The target is a DUF2283 domain-containing protein from Actinomycetota. The site is a patch of strands with neighboring loops and a little helix, and the binder is a nanobody that meets it with its CDR loops and part of its framework.

Target sequence: MAEISVKVDDSGGAYISLAAGEVRDSVQLDELEDAGRIAALESLVLHFDFYGRLIAVEVTSSASSALPPGLLDQAE

Starting nanobody: QVQLQESGGGLVQPGGSLRLSCAASGSIVSDYVTGWYRQDPGKGRELVALISPGGGTNYAGSVKGRFTISRDNAKNTVYLEMSSLKPEDTAVYYCNAARQVDSIDIERFWGQGTQVTVSS

Structure prediction before any mutation:
């Protein structure tokens, strides 16, 4: 019963699904003060279900520099 | 099968306005995280704006205050209202829709893109 998946797209983004569910709300992190110091924050989007639980993490660009290699090896 | 068709691009002077439309068929667009991306030739794409099924909106910092994303559920269409356009907004704009339902699989669809050119 695999509950975590990683998909990488041709444009360098990635979608990390943490659990089954329907996305209700999404939050982009690029407005955080630390985004000037932590580059990954500029491309991160968090996806939440109806209960406010995190069910996916998306990297909209540059996933190879934003995510650890071991996680990306699970992609496809 | 979902098809996304963008329209509304064109040539406009700096300071001008455009409204992009993304008409969806084959599925209800309000069930998707829908958004606009833009891309310069030879570069990766950049997220511009998102609208979630719950109605929340997100914007890239470079467009916040100038661009507005919205959704008309009756027309199954997502819009990007662009104002105060600058030469750096020149790009091909792509509509994207994605969802995850009852599984860890994600469905993702792209439109073919519409060119926006801002120059004098």
């Amino acid at each position: 019963m695999a509950e975590i998946s990683v998909k990488v797209d041709d444009s360098g983004g990635a979608y990390i699904s943490l659990a089954a569910g329907e996305v209700r709300d999404s939050v982009q992190l690029d407005e955080l003060e630390d985004a000037g110091r932590i580059a990954a924050l500029e491309s991160l989007v968090l996806h939440f279900d109806f209960y406010g639980r995190l069910i996916a993490v998306e990297v909209t660009s540059s996933a190879s520099s934003a995510l650890p290699p071991g996680l990306l090896d699970q992609a496809e | 099968q979902v098809q996304l068709q963008e329209s509304g691009g064109g040539l406009v002077q700096p300071g001008g306005s455009l409204r992009l439309s993304c008409a969806a068929s084959g599925s209800i667009v309000s069930d998707y995280v829908t958004g606009w991306y833009r891309q310069d030739p030879g570069k990766g794409r950049e997220l511009v704006a998102l609208i979630s099924p719950g109605g929340g909106t997100n914007y890239a910092g470079s467009v916040k205050g100038r661009f507005t994303i919205s959704r008309d559920n009756a027309k199954n269409t997502v819009y990007l209202e662009m104002s105060s356009l600058k030469p750096e907004d020149t790009a091909v704009y792509y509509c994207n829709a994605a969802r995850q339902v009852d599984s860890i699989d994600i469905e993702r669809f792209w439109g073919q893109g519409t060119q926006v050119t801002v120059s004098s």

Residues are numbered sequentially along each chain, not by an antibody scheme, and all changes are in the nanobody. Every statement about binding here rests on computed assessments of predicted structures, with nothing measured.

Round 1: what does Leu50→Gln + Asn58→Gln + Ile106→Phe do to the starting design?

Prediction: Binding is predicted to weaken sharply. In CDR2, Leu50 rests against target Val45, while Asn58 hydrogen-bonds to the backbone of target Ser26 and Gln28. In CDR3, Ile106 lies against target Lys7 and Tyr15. The variant has no reliable pose, so its contacts are unknown, and the starting design remains the running best.

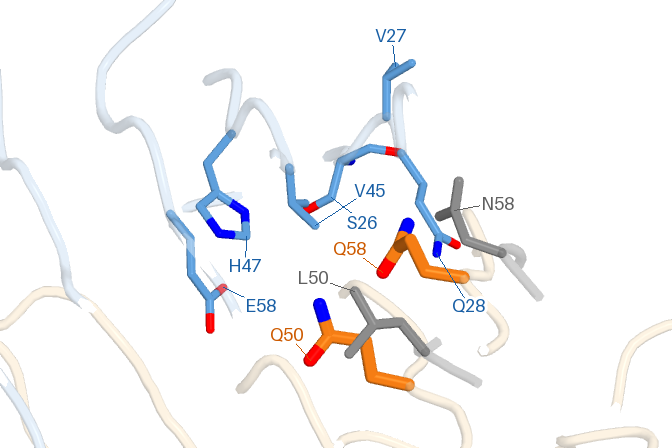
Asn58→Gln and Leu50→Gln near target Ser26, Gln28 and Val45, with old side chains gray, new ones orange and target residues blue. Dashes in these pictures mark polar contacts in a single prediction; the discussion ignores those that don't recur across predictions.

Round 2: how does Leu50→Ile + Ser52→Arg + Val101→Ile compare?

Prediction: Predicted affinity decreases greatly, and no dependable pose emerges. Ser52 in CDR2 sits against target Asp25 and hydrogen-bonds to the backbone of target Arg24. Arginine may be too long for that space, though the accompanying changes leave the cause open.

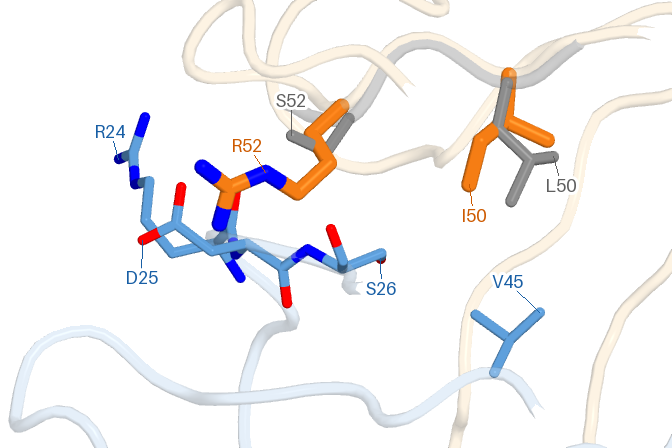
Ser52→Arg and Leu50→Ile, overlaid on the earlier pose, near target Arg24, Asp25 and Val45.

Round 3: what follows from Leu50→Glu + Gln100→Trp + Ser103→Pro?

Prediction: The trio is predicted to weaken binding severely. Gln100 in CDR3 hydrogen-bonds to target Tyr15, Ser17 and the Ala19 backbone, an arrangement tryptophan is unlikely to copy. Glutamate also brings charge to a nonpolar contact. With the pose uncertain, either could contribute, as could the proline.

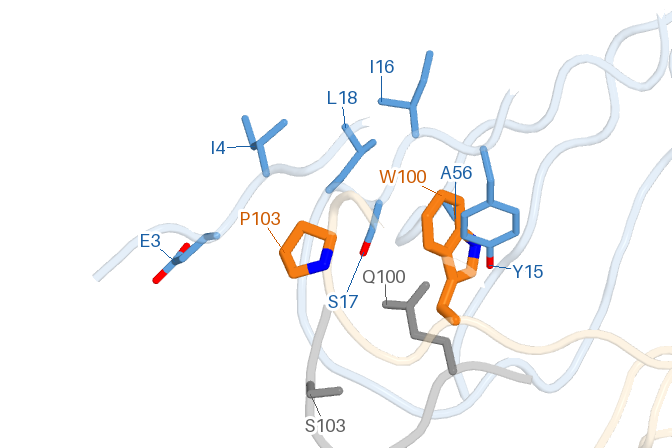
Gln100→Trp and Ser103→Pro, overlaid on the earlier pose, near target Glu3, Tyr15 and Ser17.

Round 4: how does the nanobody respond to Gly54→Trp + Gln100→Tyr + Val101→Tyr?

Prediction: Predicted affinity decreases, and the variant cannot be placed with confidence. Gly54 in CDR2 forms a backbone hydrogen bond with target Arg24, while Val101 has no steady partner. The new rings may crowd the interface, and the Gln100 amide is again removed.

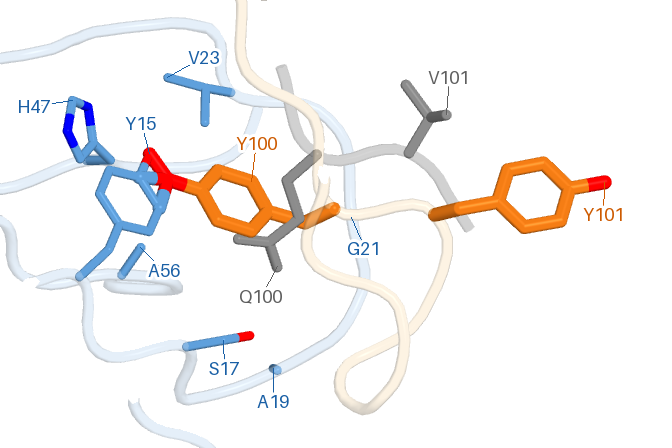
Gln100→Tyr and Val101→Tyr near target Tyr15, Ser17 and Val23.

Round 5: what does Ile104→Gly do alone?

Prediction: Predicted affinity is essentially unchanged, and the running best stays. Ile104 in CDR3 touches target Glu3, Ser5 and Ala19, and its backbone bonds to target Ser5 and Ser17. Glycine only grazes those serines, while framework Lys64 gains a salt bridge to target Glu31. The isoleucine appears dispensable despite its contacts.

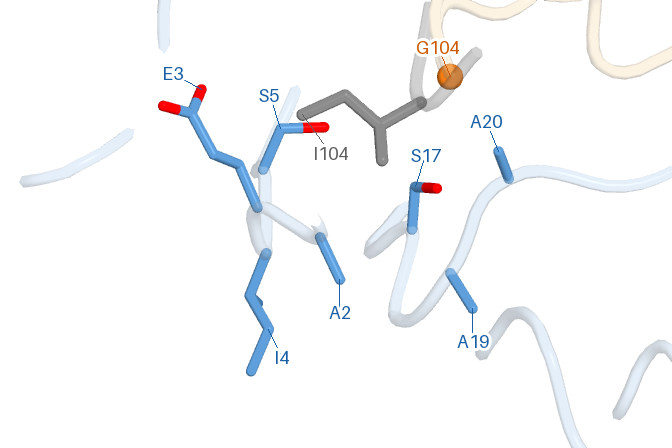
Ile104→Gly near target Glu3, Ser5, Ser17 and Ala19.

Round 6: what is the effect of Pro53→Val + Asp102→Tyr + Ile104→Tyr?

Prediction: These changes are predicted to weaken binding. Pro53 in CDR2 leans on target Arg24, and Asp102 in CDR3 just brushes target Ala20 and Gly21. The variant lacks a trustworthy pose, so contacts do not explain the loss.

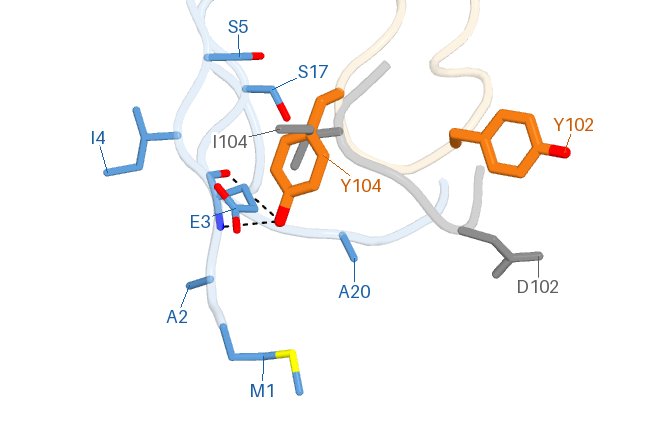
Ile104→Tyr and Asp102→Tyr near target Glu3, Ser5 and Ala20.

Round 7: where does Ser52→Ile + Pro53→Met + Val101→Ile lead?

Prediction: Predicted affinity decreases steeply, with no settled pose. As in round 2, a larger residue replaces Ser52 beside target Arg24 and Asp25, which suggests limited room. Both rounds also include Val101→Ile, however, so position 52 is not isolated.

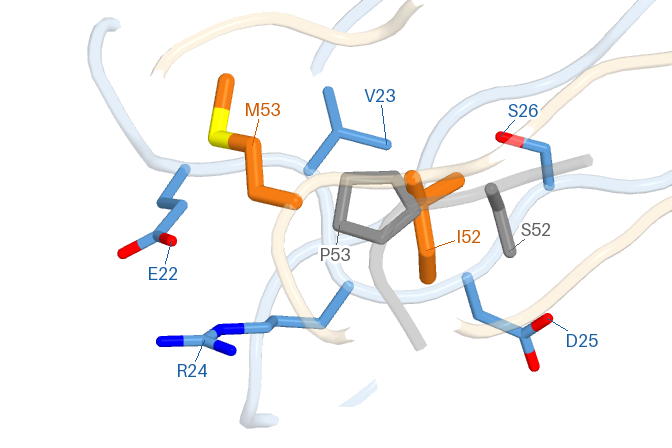
Ser52→Ile and Pro53→Met near target Arg24, Asp25 and Ser26.

Round 8: what happens with Thr34→Val + Ser52→Ala + Ile104→Gly?

Prediction: The set is predicted to strengthen binding and becomes the running best. Ala52 gives up serine's hydrogen bond but fits against target Asp25 and Ser26. Nanobody Leu50 now reaches target Ser26, and the backbones of nanobody Leu47 and Tyr59 bond to target Gln28 and Glu31, respectively. Position 34 in CDR1 has no steady contact before or after. Since Gly104 alone was neutral, the gain probably involves Ala52, Val34 or the combination.

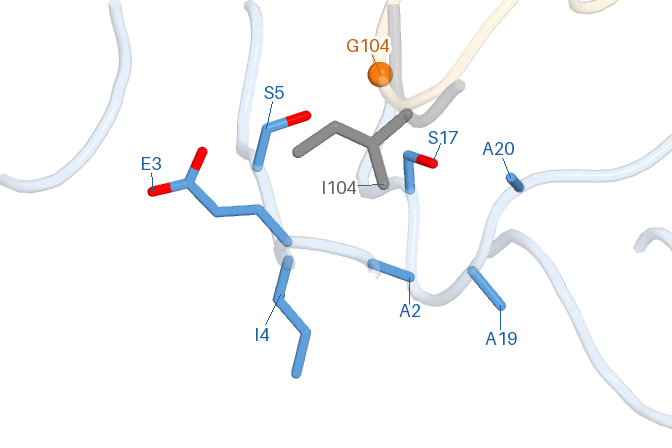
Ile104→Gly near target Glu3, Ser5 and Ser17.

Round 9: what does Leu50→Asp do to this running best?

Prediction: A large decrease in affinity is predicted, and the pose becomes unreliable. Leu50 nestles against target Ser26, Gln28 and Val45. Aspartate is shorter and charged, so it probably fills this space poorly and is costly to shield from water.

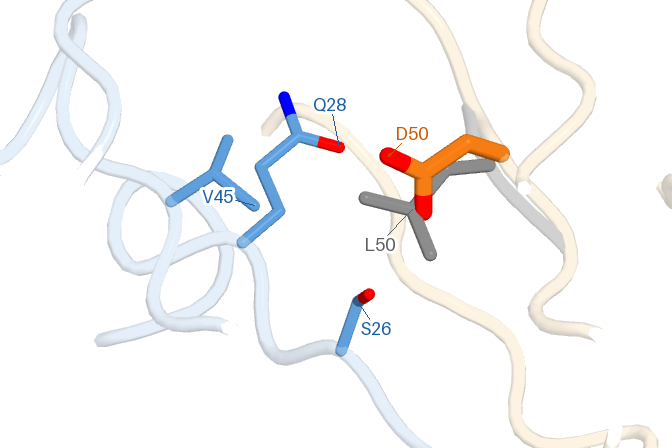
Leu50→Asp, overlaid on the earlier pose, near target Ser26, Gln28 and Val45.

Round 10: how does Val33→Met fare?

Prediction: This one change is predicted to weaken binding greatly, leaving no convincing pose. Val33 in CDR1 sits against target Val23 and His47. Methionine is also nonpolar, so its greater length and flexibility are the likelier problem.

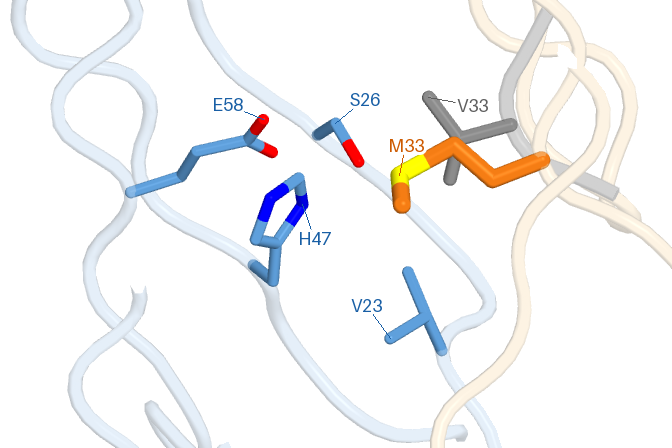
Val33→Met near target Val23, Ser26 and His47.

Round 11: what comes of Ser103→Ala + Gly104→Val + Ile106→Val?

Prediction: Predicted affinity decreases. Positions 103 and 104 previously only skimmed the target. Now Ala103 touches target Ala20 and bonds through its backbone to target Ser17, Val104 meets target Glu3 and Ser5, and Val106 stays on target Tyr15. However, nanobody Ala52 loses target Ser26 and Pro53 loses target Arg24, so closer CDR3 contact may come at CDR2's expense.

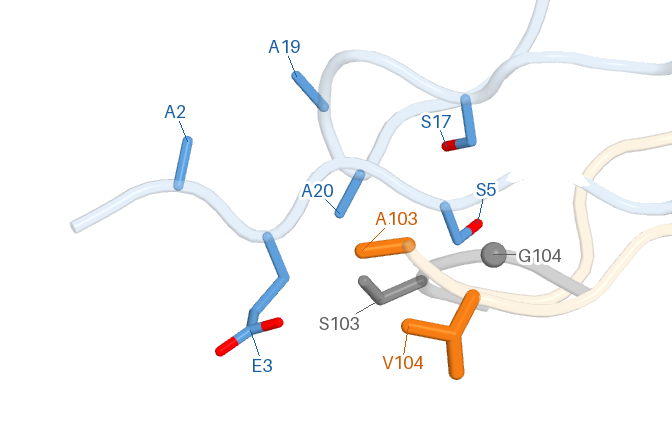
Gly104→Val and Ser103→Ala near target Glu3, Ser5, Ser17 and Ala20.

Round 12: what does Gly54→Ser do?

Prediction: Predicted affinity increases, and the change is carried forward. Ser54 keeps glycine's backbone bond to target Arg24, adds side-chain contact with target Arg24 and Asp25, and hydrogen-bonds to that aspartate. A small hydroxyl suits a carboxylate neighbor, and this apparently outweighs Ala52 losing touch with target Ser26.

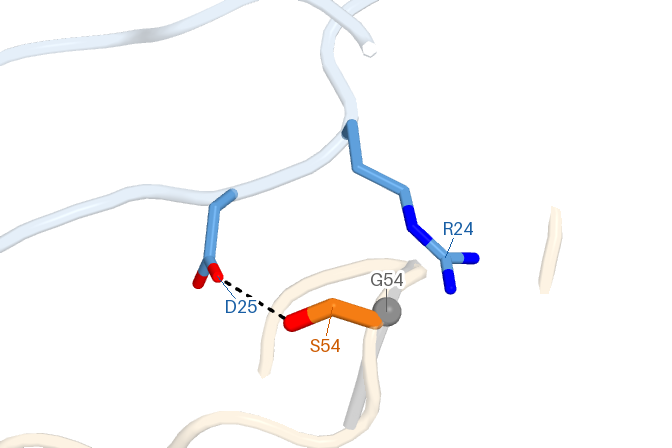
Gly54→Ser beside target Arg24 and Asp25.

Round 13: how does Leu50→Ile + Ser54→Asn + Ile106→Val compare with the running best?

Prediction: Binding is predicted to weaken markedly. Asn54 preserves serine's contacts, and Val106 still meets target Tyr15. Ile50 keeps target Ser26 but loses target Gln28 and Val45, while backbone bonds from nanobody Tyr59 and Gly61 to target Glu31 and Asp30 disappear. Position 50 may need leucine's shape as well as its hydrophobicity, though that change is not isolated.

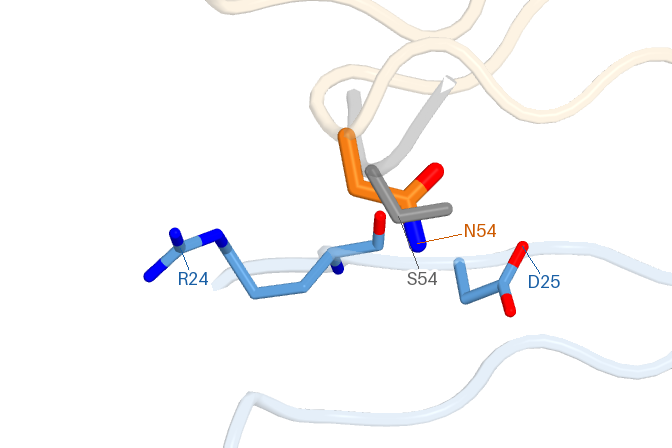
Ser54→Asn beside target Arg24 and Asp25.

Round 14: what is the result of Pro53→Val + Gly56→Leu + Asp105→Glu?

Prediction: A decrease in affinity is predicted. Val53 keeps proline's contact with target Arg24, and Leu56 in CDR2, like glycine, only skims the target. In CDR3, Asp105's salt bridge to target Lys7 fades to a glancing contact with the longer glutamate. Nanobody Leu50 also loses target Gln28, and Asn58 trades a hydrogen bond to target Glu31 for one to the Gln28 backbone. The lost salt bridge is one plausible cause.

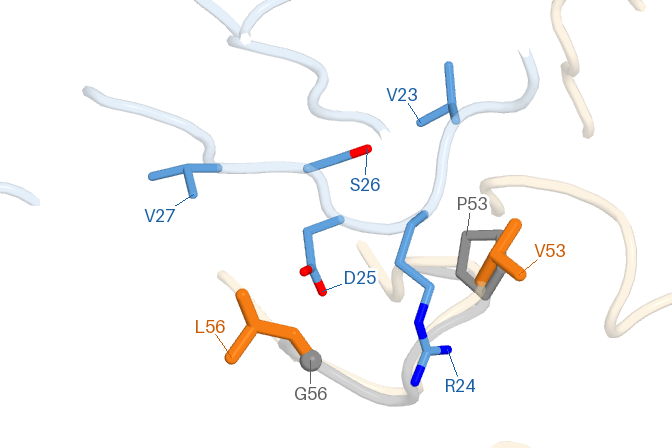
Pro53→Val and Gly56→Leu near target Arg24, Asp25 and Val27.

Round 15: how does Asn58→Tyr affect the design?

Prediction: Predicted affinity decreases drastically, and no credible pose remains. Asn58 lies along target Val27 and Gln28 and hydrogen-bonds to target Glu31. A bulky ring probably cannot match the compact amide's fit or bonding geometry.

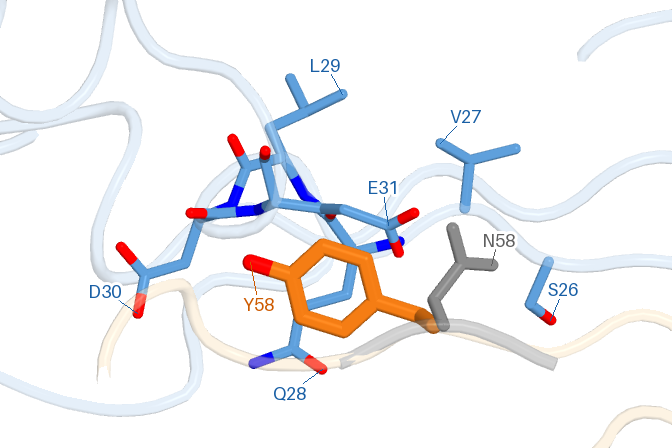
Asn58→Tyr, overlaid on the earlier pose, near target Val27, Gln28 and Glu31.

Round 16: what about Pro53→Val + Ala98→Leu + Ile106→Pro?

Prediction: Together they are predicted to strengthen binding, giving a new running best. In CDR3, Leu98 reaches target Tyr15, where alanine had no steady contact. Pro106 keeps its place against that ring, and Val53 stays on target Arg24. Nanobody Ala52 regains target Ser26, and Asn58 and Gly104 bond to target Gln28 and Ser17, though Leu50 loses target Gln28. Better nonpolar cover of the tyrosine and a stiffer loop may help, but no single change can claim the gain.

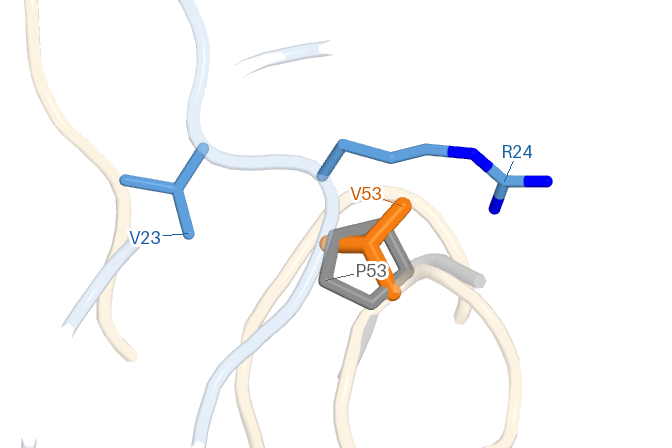
Pro53→Val beside target Val23 and Arg24.

Round 17: what follows from Ser54→Val + Asn58→Arg + Gly104→Ala?

Prediction: The combination is predicted to weaken binding. Val54 loses serine's hydrogen bond to target Asp25, and Arg58 touches target Gln28 and Glu31 without asparagine's bonds to them. Ala104 keeps the backbone bond to target Ser17. Nanobody Val33 slips off target Ser26 and His47, although Leu98 gains target His47 and Gln100 bonds to target Val23. The lost CDR2 hydrogen bonds may matter most.

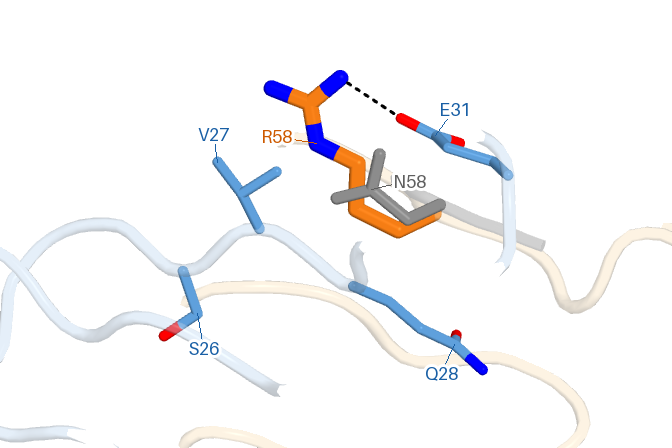
Asn58→Arg near target Val27, Gln28 and Glu31.

Round 18: how does Ala52→Lys + Gln100→Trp + Pro106→Leu fare?

Prediction: Predicted affinity decreases heavily, and the pose is undetermined. Lysine is far longer than the alanine beside target Asp25 and Ser26, and tryptophan replaces an amide bonded to target Tyr15 and the Ala19 and Gly21 backbone. Crowding at either spot would fit earlier rounds, but the effects cannot be separated.

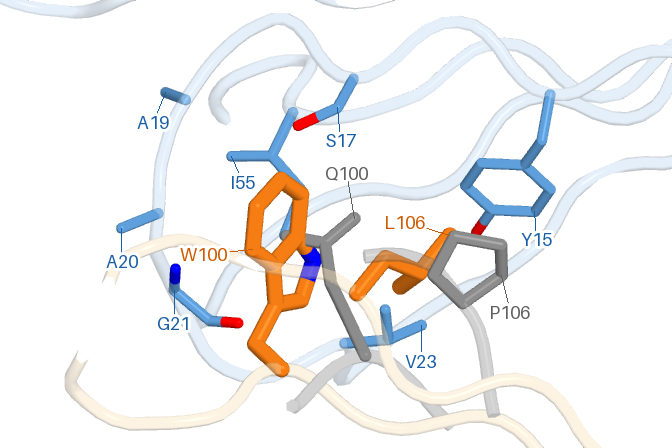
Gln100→Trp and Pro106→Leu near target Tyr15, Ala19 and Gly21.

Round 19: what does Val101→Tyr + Asp102→Gly + Gly104→Tyr do?

Prediction: Predicted affinity holds about level, so the running best stays. Where there was little contact, Tyr101 meets target Glu22 and Gly102 bonds to the backbone of target Gly21. Tyr104 keeps the bond to target Ser17 and spreads across target Glu3, Ser5, Ala19 and Ala20. Nanobody Ser54 loses its packing against target Arg24, and Gln100 trades its bond to target Gly21 for one to Val23. Extra contact at the CDR3 tip brings no clear net benefit.

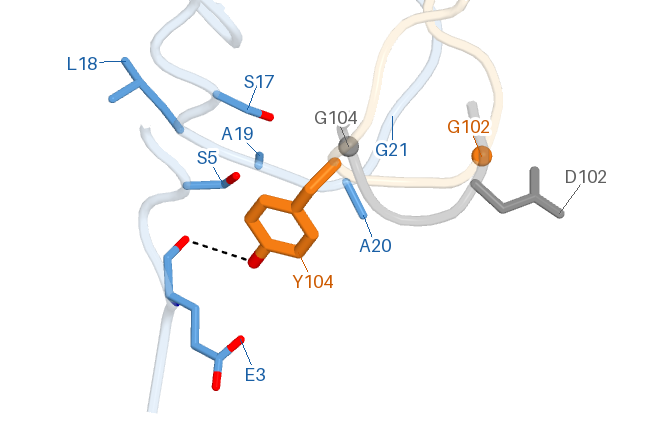
Gly104→Tyr and Asp102→Gly near target Glu3, Ser17 and Gly21.

The overall best is the round 16 design, carrying Thr34→Val + Ser52→Ala + Pro53→Val + Gly54→Ser + Ala98→Leu + Ile104→Gly + Ile106→Pro. It is predicted to bind far more strongly than the start, with moderate confidence in the modelled interface.

Final nanobody: QVQLQESGGGLVQPGGSLRLSCAASGSIVSDYVVGWYRQDPGKGRELVALIAVSGGTNYAGSVKGRFTISRDNAKNTVYLEMSSLKPEDTAVYYCNALRQVDSGDPERFWGQGTQVTVSS

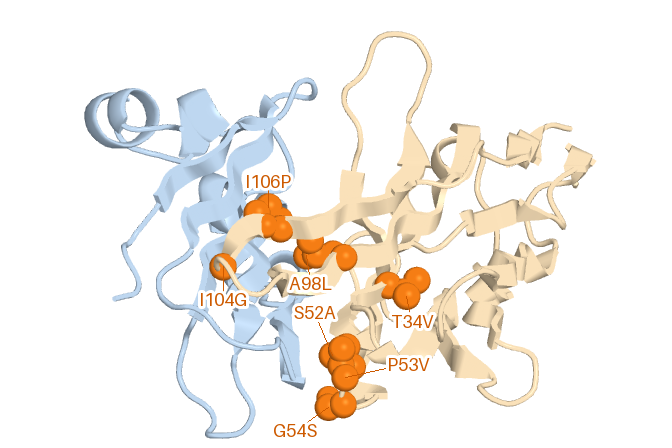
The whole final complex, with the target pale blue, the nanobody pale orange and side chains that differ from the start as orange spheres.

The predictions favor a closely fitted CDR2 along the target stretch from Arg24 to Glu31. That means leucine at nanobody position 50 against target Val45, a small residue at 52, serine at 54 for target Asp25, and asparagine at 58 for target Gln28 and Glu31. Compact Val33 suits target Val23 and His47. In CDR3, the favored design surrounds target Tyr15 with nonpolar Leu98 and Pro106 and hydrogen-bonding Gln100, while Asp105 and Arg108 pair with target Lys7 and Glu58. Position 104 can do without a side chain.

The clearest changes to avoid, each predicted to weaken binding on its own, are aspartate at 50, methionine at 33 and tyrosine at 58. Bulky residues at 52 and aromatic ones at 100 also look unfavorable, although they appear only alongside other changes.